The binder, an antibody Fv, covered a mostly β-strand surface of a zinc-ribbon domain protein, where exposed backbone lay among hydrophobic and charged side chains.

Target: MFCFKCGAQLPDESMFCPKCGTKVQGDPVPASQTYTLTLDRASQVYVANPPIKVVIDGSIRLSVDNGKTEQVELAPGSHKIELAASFRSAKVDVDLQRDTLIRIGFSRLTGKLTTEVV

Starting design: VH: EVQLQQSGAELVRPGALVKLSCKASGFSISGRYMHWVKQRPEQGLEWIGWILSGMGARIYDPRFRGKASITADTSSNTAYLQLSSLTSEDAAVYYCATSEPDLPWNLEYWGQGTTLTVSA VL: DIQMTQSPSSLFASLGGKVTITCKASQDIENEVAWFQHKPGKGPRLLIHYASTLQPGIPSRFSGSGSGRDYSFSISNLEPEDIATYYCLQYVGLPTFGGGTKLEIK

Computed backbone of the complex, before any changes:
């Protein structure tokens, strides 16, 4: 494919032009509009509690420690959220249309990563 | 080739607002993380936050929420750090830095720093 | 916040010698630690990431090691240009720097 702004040739799955930075696939993201995604992890004191590593849309990376809350500002619309800790993983799809909270943690019954969009 | 050029030293009054700039050359800021870092001589380095403007995303360290606002202007290839309600605790050298999407915490290239002085 | 306790806060060394700086994390950081060199009037310089991986162009006399909570950074065959302040940075969570180590040559 080609960047419609600067004409550079790109791989067909490119989201952004590496030369000029223009978004070449998907809807334009408004520069000033965001909502806050809050990742809220309640403290669990009698279980191994590694940081939960989070990847949003394949590129945005953060982690949430035991008993901590982390916040990220994101553009409105669909976001794919991947969570991992040791051998455990989870995926959440969120349509971000307002400030949104997700509760994350580990099931004390199964040890699996849990997510709950509030 | 990759360079980050920061705006010059600032002298401001308490309670004022300041906007520091970081102009990139050799790459587009839309495709990279742009970070801001604060340095006070006896406090060392404190990471403030980043913007990934091509994805419309920002993160701040909680200590800087309400104090710092990170923005970007892709047409001028410039990132900005705005600091509000300035106090003597905000007097510091501020650095911008950049990293690639695959390695967001590899702060490979840094600006030269901007000294902010807050005078009574 | 994950705290990084960097030691020592300052040290003196001789040209051609070796120095070692340590950082201890408040929890396991899974080798997600970087080391920076900072000279007055310039931005920091990334030397090492992922505990032990040298950045391109960094001389092999710089090295890093460690695991879990305990990490070390060493400079061998000290040269005058190594006079600087050195910082560790953890990035398993939101990043936090160690307090820094000022290296001086006697």
């Amino acid at each position: 494919m080609f960047c419609f702004k600067c004409g550079a040739q790109l791989p067909d799955e490119s989201m952004f032009c590496p030369k000029c930075g223009t978004k070449v696939q998907g809807d334009p993201v408004p520069a000033s509009q965001t909502y806050t995604l809050t990742l809220d992890r309640a403290s669990q004191v009698y279980v191994a509690n590694p940081p939960i590593k989070v990847v949003i849309d394949g590129s945005i990376r953060l982690s949430v420690d035991n008993g901590k809350t982390e916040q990220v500002e994101l553009a409105p619309g669909s976001h794919k959220i991947e969570l991992a800790a040791s051998f455990r993983s989870a995926k959440v799809d969120v349509d971000l249309q307002r400030d949104t909270l997700i509760r994350i943690g580990f099931s004390r019954l199964t040890g699996k990563l849990t997510t709950e969009v509030v | 080739e990759v360079q980050l050029q920061q705006s010059g030293a600032e002298l401001v009054r308490p309670g004022a607002l300041v906007k520091l700039s970081c102009k990139a050359s050799g790459f587009s800021i839309s495709g990279r993380y742009m970070h801001w870092v604060k340095q006070r001589p006896e406090q060392g380095l404190e990471w403030i936050g980043w913007i990934l403007s091509g994805m419309g995303a920002r993160i701040y360290d909680p200590r800087f929420r309400g104090k710092a606002s990170i923005t970007a202007d892709t047409s001028s290839n410039t990132a900005y750090l705005q600091l509000s309600s300035l106090t003597s605790e905000d007097a510091a050298v501020y650095y911008c830095a950049t990293s690639e999407p695959d390695l967001p915490w590899n702060l490979e290239y840094w600006g030269q720093g901007t000294t902010l002085t807050v005078s009574a | 916040d994950i705290q990084m306790t960097q030691s020592p806060s300052s040290l003196f060394a001789s040209l051609g010698g070796k120095v070692t700086i340590t950082c201890k994390a408040s929890q396991d950081i899974e080798n997600e630690v970087a080391w920076f060199q900072h000279k007055p009037g310039k931005g920091p310089r990334l030397l090492i990431h992922y505990a032990s991986t040298l950045q391109p162009g960094i001389p092999s006399r710089f090295s890093g090691s460690g695991s879990g909570r305990d990490y070390s950074f060493s400079i061998s065959n000290l040269e005058p240009e190594d006079i600087a302040t050195y910082y560790c940075l953890q990035y398993v969570g939101l990043p936090t720097f160690g307090g820094g180590t000022k290296l001086e040559i006697k």

All structures and effects came from computation, and none was measured experimentally. Binder residues are marked HC (heavy chain) or LC (light chain) and numbered sequentially along each chain; unmarked residues belong to the target.

Initially, CDR-H2 lay against Ile60, Leu62 and Val72 and paired its backbone with Glu73 and Ala75. CDR-H3 met Arg61, while the light chain covered Pro51, Lys53, Ser63, Asp65 and Glu70.

## Step 1: HC 28 and LC 30

Glycine went in place of HC Ser28, which had no consistent contact, and glutamine in place of LC Glu30, which grazed Pro51. Predicted affinity, with the starting design as reference, was maintained, and neither replacement was kept. The glycine made a backbone hydrogen bond with Cys20 and the glutamine brushed Pro50 and Pro51, apparently to little net effect.

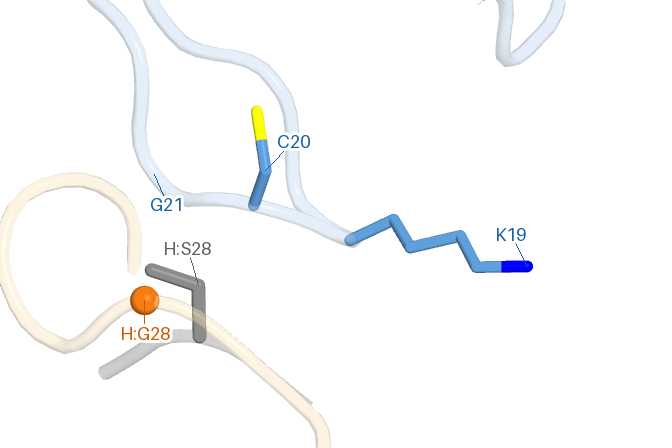
Glycine in place of HC Ser28 near Lys19, Cys20 and Gly21, with the old side chain gray, the new residue orange and target residues blue. Throughout, dashed lines are the polar contacts of just the one model drawn; only those that persist from model to model count as bonds in the text.

## Step 2: HC 58 and LC 94

Aspartate went in place of HC Arg58, which held Glu73 through backbone pairing, packing and a salt bridge, and isoleucine in place of LC Leu94, which touched Glu70. The predicted call was greatly reduced binding, and both were dropped. No reliable pose emerged, but repulsion between aspartate and Glu73 was a plausible cause.

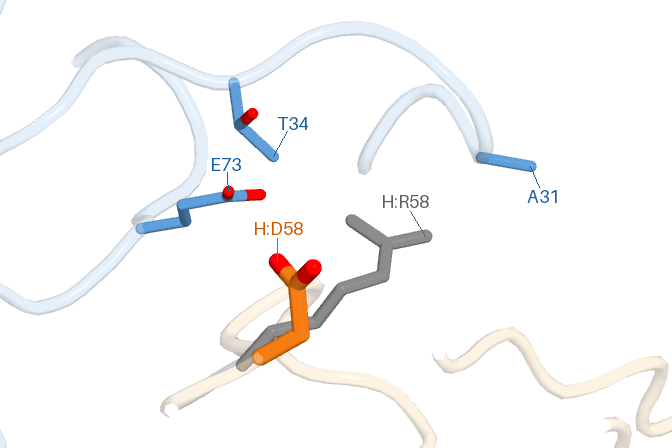
Aspartate in place of HC Arg58, overlaid on the earlier pose, with Ala31, Thr34 and Glu73.

## Step 3: LC 32 and LC 92

Serine in place of LC Glu32, the salt-bridge partner of Lys53, accompanied phenylalanine in place of LC Val92, which contacted Pro51 and bonded to Ser63 through its backbone. The change hurt predicted binding and was discarded. The binder's placement was uncertain; a lost charge pair or crowding near Pro51 could have been responsible.

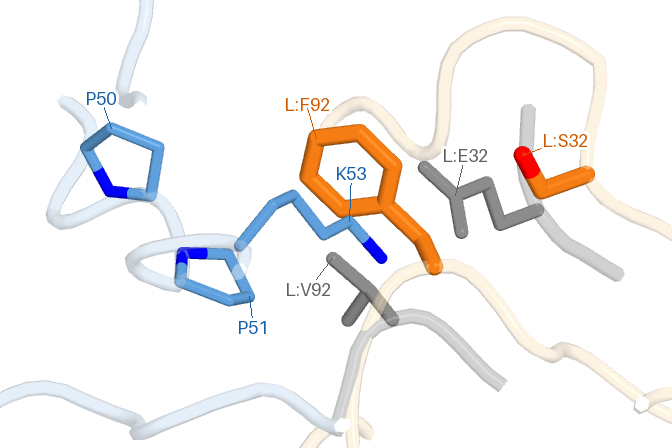
Phenylalanine in place of LC Val92 and serine in place of LC Glu32, with Pro50, Pro51 and Lys53.

## Step 4: HC 33 and HC 57

Leucine went in place of HC Tyr33, which hydrogen-bonded to the Ser59 backbone, and valine in place of HC Ala57, which rested on Ile60. With these installed, the design was predicted to be a far inferior binder and was set aside. It had no dependable pose. Leucine could not supply the tyrosine's bond, and branched valine may have crowded Ile60.

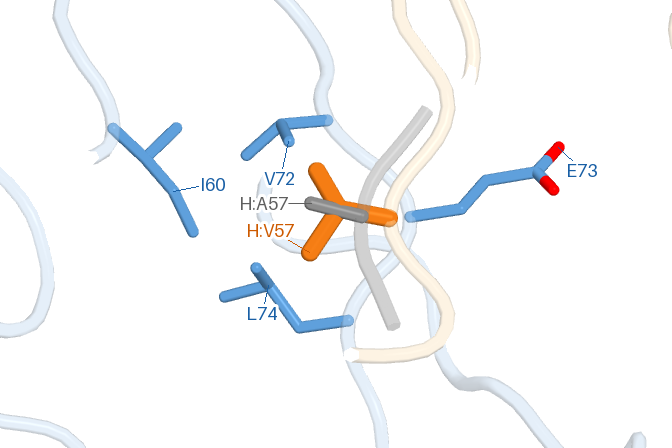
Valine in place of HC Ala57, with Ile60, Val72, Glu73 and Leu74.

## Step 5: HC 28 and HC 56

Arginine in place of the unengaged HC Ser28 came with glutamate in place of HC Gly56, whose backbone paired with Ala75. With both applied, modelled binding was maintained, and the running best stood. The arginine skimmed Pro18 through Gly21, while the glutamate exchanged the backbone bond for packing against Ala75, possibly an even trade.

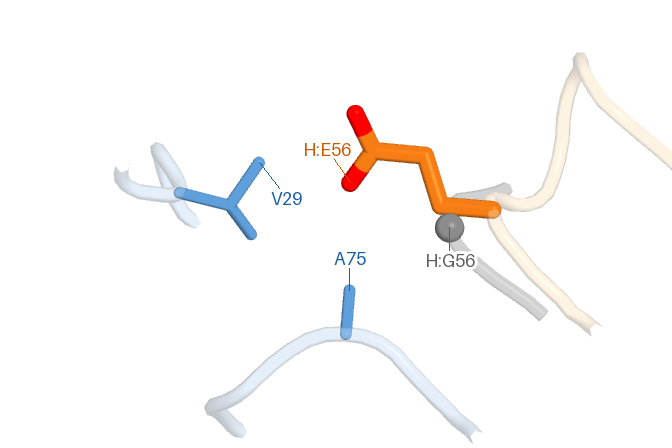
Glutamate in place of HC Gly56, with Val29 and Ala75.

## Step 6: HC 56 and LC 92

Tyrosine went in place of HC Gly56, the partner of Ala75, and tryptophan in place of LC Val92, which met Pro51 and Ser63. Predicted affinity decreased against the running best, so neither stayed. The tyrosine lay against Val29 and Ala75 without the backbone bond, and the tryptophan added contacts with Lys53. HC Arg58 stopped packing against Glu73, suggesting that the added bulk disturbed the existing fit.

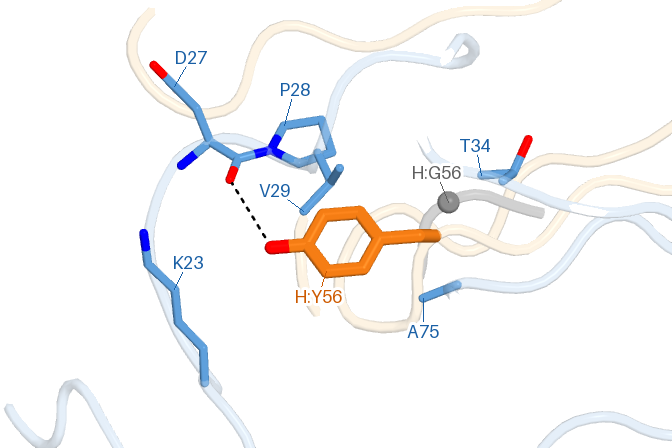
Tyrosine in place of HC Gly56, with target residues including Val29, Thr34 and Ala75.

## Step 7: HC 56 and HC 102

Arginine went in place of HC Gly56, which paired with Ala75, and glutamate in place of HC Asp102, which grazed Arg61. The predicted call was enhanced binding, and this became the running best. The arginine packed against Ala75, and the glutamate still only brushed Arg61. These contacts did not explain the gain, since glutamate and tyrosine at HC 56 had also reached Ala75.

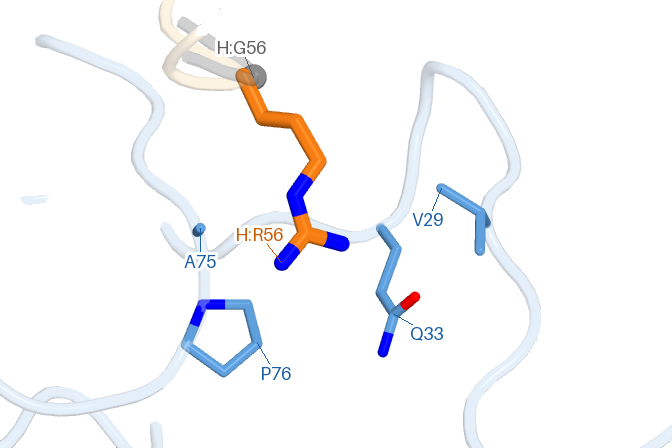
Arginine in place of HC Gly56, with Val29, Gln33, Ala75 and Pro76.

## Step 8: HC 56 and HC 102

Glycine went in place of HC Arg56, which lay against Ala75, and valine in place of HC Glu102, at the fringe of Arg61. The change hurt computed binding and was not kept. Glycine recovered the backbone bond to Ala75, and valine grazed Arg61. Losing either the arginine or the negative charge near Arg61 may have mattered.

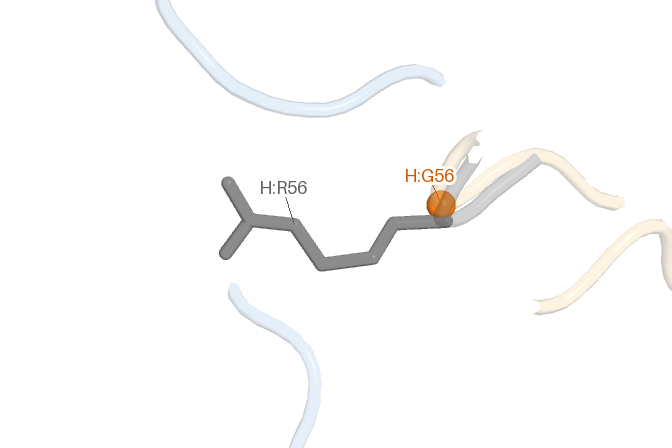
Glycine in place of HC Arg56, with the old binder overlaid on the new pose.

## Step 9: HC 33 and HC 58

Phenylalanine went in place of HC Tyr33, by then bonded to the Ser59 and Arg61 backbones, and alanine in place of HC Arg58, the partner of Glu73. With these installed, the binder was expected to prove inferior, and both were dropped. Phenylalanine, lacking the hydroxyl, only brushed Ser59; alanine kept the backbone bond and packing but no salt bridge. The pose moved and shed packing at Pro51, Arg61 and Leu62, so the missing polar contacts may have held it in register.

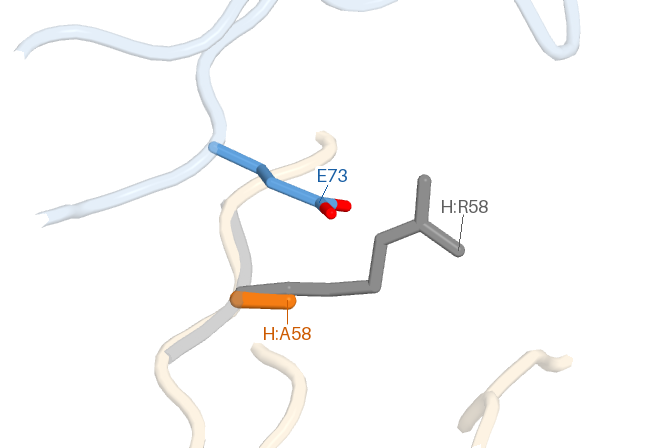
Alanine in place of HC Arg58 beside Glu73, with the old binder overlaid on the new pose.

## Step 10: HC 58 and LC 92

Glutamate in place of HC Arg58, salt-bridged to Glu73, accompanied isoleucine in place of LC Val92, which met Pro51 and Ser63. With both applied, predicted binding was sharply reduced, leaving the running best unchanged. No trustworthy pose resulted. As in step 2, an acid facing Glu73 was the likelier cause, though it was not tested alone.

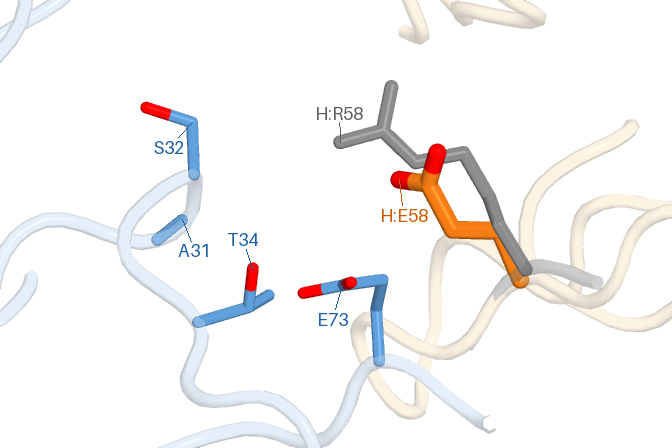
Glutamate in place of HC Arg58, with Ala31, Ser32, Thr34 and Glu73.

## Step 11: HC 55 and LC 32

Leucine went in place of HC Met55, which spanned Asp57, Ser59 and Ile60, and glycine in place of LC Glu32, the partner of Lys53. Predicted affinity fell far below that of the running best, and the pair was discarded. The pose was unresolved. The salt-bridging acid was gone again, and leucine may have fitted less readily than flexible methionine.

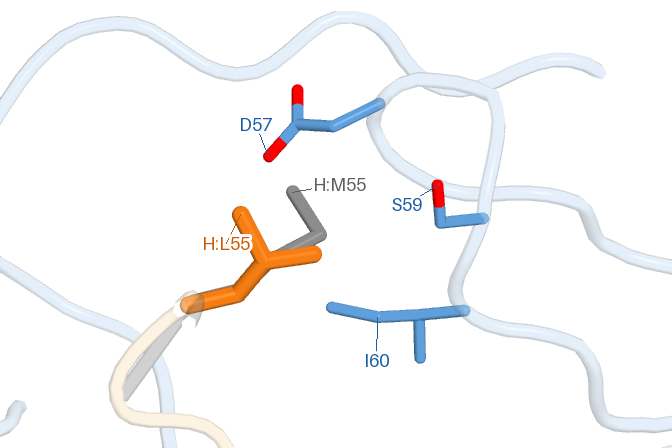
Leucine in place of HC Met55, with Asp57, Ser59 and Ile60.

## Step 12: HC 58 and HC 104

Lysine went in place of HC Arg58, which engaged Glu73, and glutamine in place of HC Pro104, which rested on Arg61. The prediction was enhanced binding, making this the running best. Lysine kept the backbone bond and packing without a salt bridge, while glutamine hydrogen-bonded to the Arg61 backbone. Some packing at Ile60 and Pro51 disappeared. The new bond may have outweighed these losses while lysine preserved the positive charge.

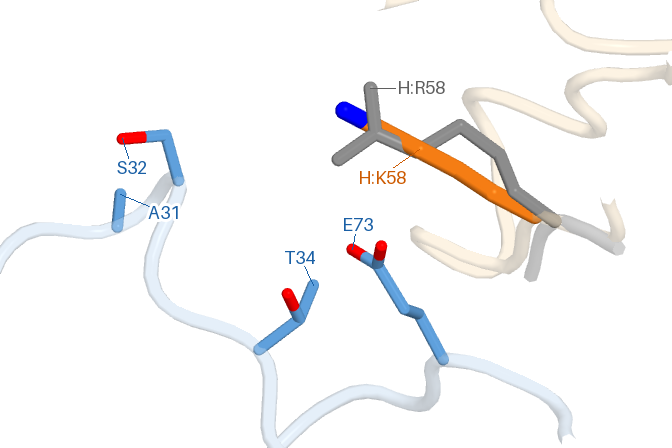
Lysine in place of HC Arg58, with Ala31, Ser32, Thr34 and Glu73.

## Step 13: HC 58 and LC 93

Arginine went in place of HC Lys58, which contacted Glu73, and leucine in place of LC Gly93, which by then only grazed Ser63. The change helped predicted binding, and both were carried forward. The salt bridge returned, and leucine lay across Pro51, Ser63 and Asp65. HC Met55 regained Ile60, although HC Ile59 left Leu62 and HC Arg56 lost a backbone bond to Ala75 seen in the preceding model. Both the charge pair and the added packing could have contributed.

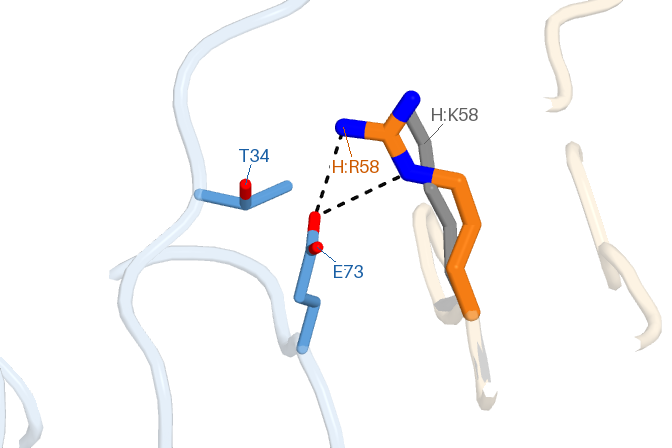
Arginine in place of HC Lys58, with Thr34 and Glu73.

## Step 14: HC 58 and LC 93

Tyrosine went in place of both HC Arg58, on Glu73, and LC Leu93, on Pro51, Ser63 and Asp65. With these installed, the binder was modelled as inferior, and neither stayed. HC Tyr58 reached Thr34 but made no salt bridge, LC Tyr93 added a hydrogen bond to Asp65, and HC Met55 left Ile60. The additions, including a restored Ala75 backbone bond, apparently could not offset the losses.

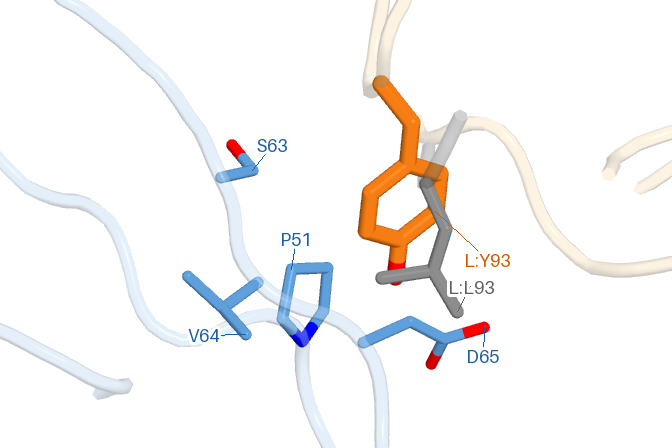
Tyrosine in place of LC Leu93, with Pro51, Ser63, Val64 and Asp65.

## Step 15: HC 104 and LC 32

Aspartate went in place of HC Gln104, which packed against Arg61 and bonded to its backbone, and tyrosine in place of LC Glu32, salt-bridged to Lys53. With both applied, expected binding was reduced, and the running best stood. Aspartate scarcely reached Arg61, and tyrosine merely leaned on Lys53. The lost polar interactions probably outweighed contacts gained elsewhere with Ile60, Arg61 and Leu62.

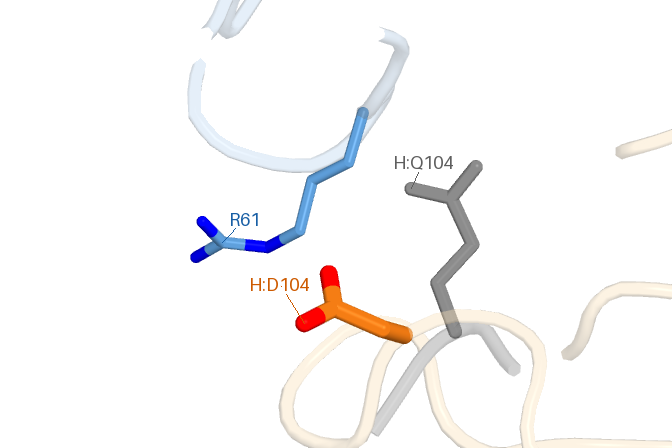
Aspartate in place of HC Gln104 beside Arg61, with the old binder overlaid on the new pose.

## The resulting design

The overall best came from step 13 and was predicted to bind far better than the start, with a confidently modelled interface. It carried arginine in place of HC Gly56, glutamate in place of HC Asp102, glutamine in place of HC Pro104 and leucine in place of LC Gly93.

Final design: VH: EVQLQQSGAELVRPGALVKLSCKASGFSISGRYMHWVKQRPEQGLEWIGWILSGMRARIYDPRFRGKASITADTSSNTAYLQLSSLTSEDAAVYYCATSEPELQWNLEYWGQGTTLTVSA VL: DIQMTQSPSSLFASLGGKVTITCKASQDIENEVAWFQHKPGKGPRLLIHYASTLQPGIPSRFSGSGSGRDYSFSISNLEPEDIATYYCLQYVLLPTFGGGTKLEIK

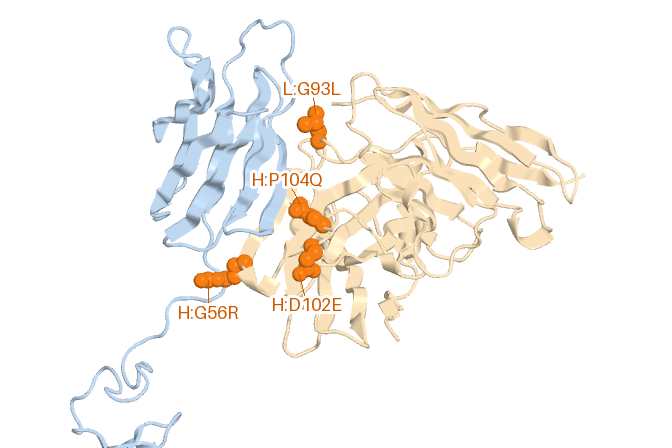
The final complex, with the target pale blue, the binder pale orange and side chains differing from the start as orange spheres.

## What the predictions favored

Replacements always came in pairs, so individual preferences remained inferences. The predictions favored complementary charges: a basic residue at HC 58 facing Glu73, where arginine formed the salt bridge, and glutamate at LC 32 facing Lys53, joined in the final model by LC Glu30.

They also favored hydrophobic cover of Ile60 by HC Trp50 and HC Met55, of Val72 by HC Ile59, and of Pro51 by LC Leu93. Long polar side chains suited the exposed backbone, with HC Gln104 bonding to Arg61 and HC Arg56 ultimately to Pro30 and Ala31.

The clearest things to avoid were an acidic or neutral residue at HC 58 and loss of the acid at LC 32. Variants that replaced HC Tyr33 or enlarged LC Val92 also fared worse, and added aromatic contacts never came with a predicted gain.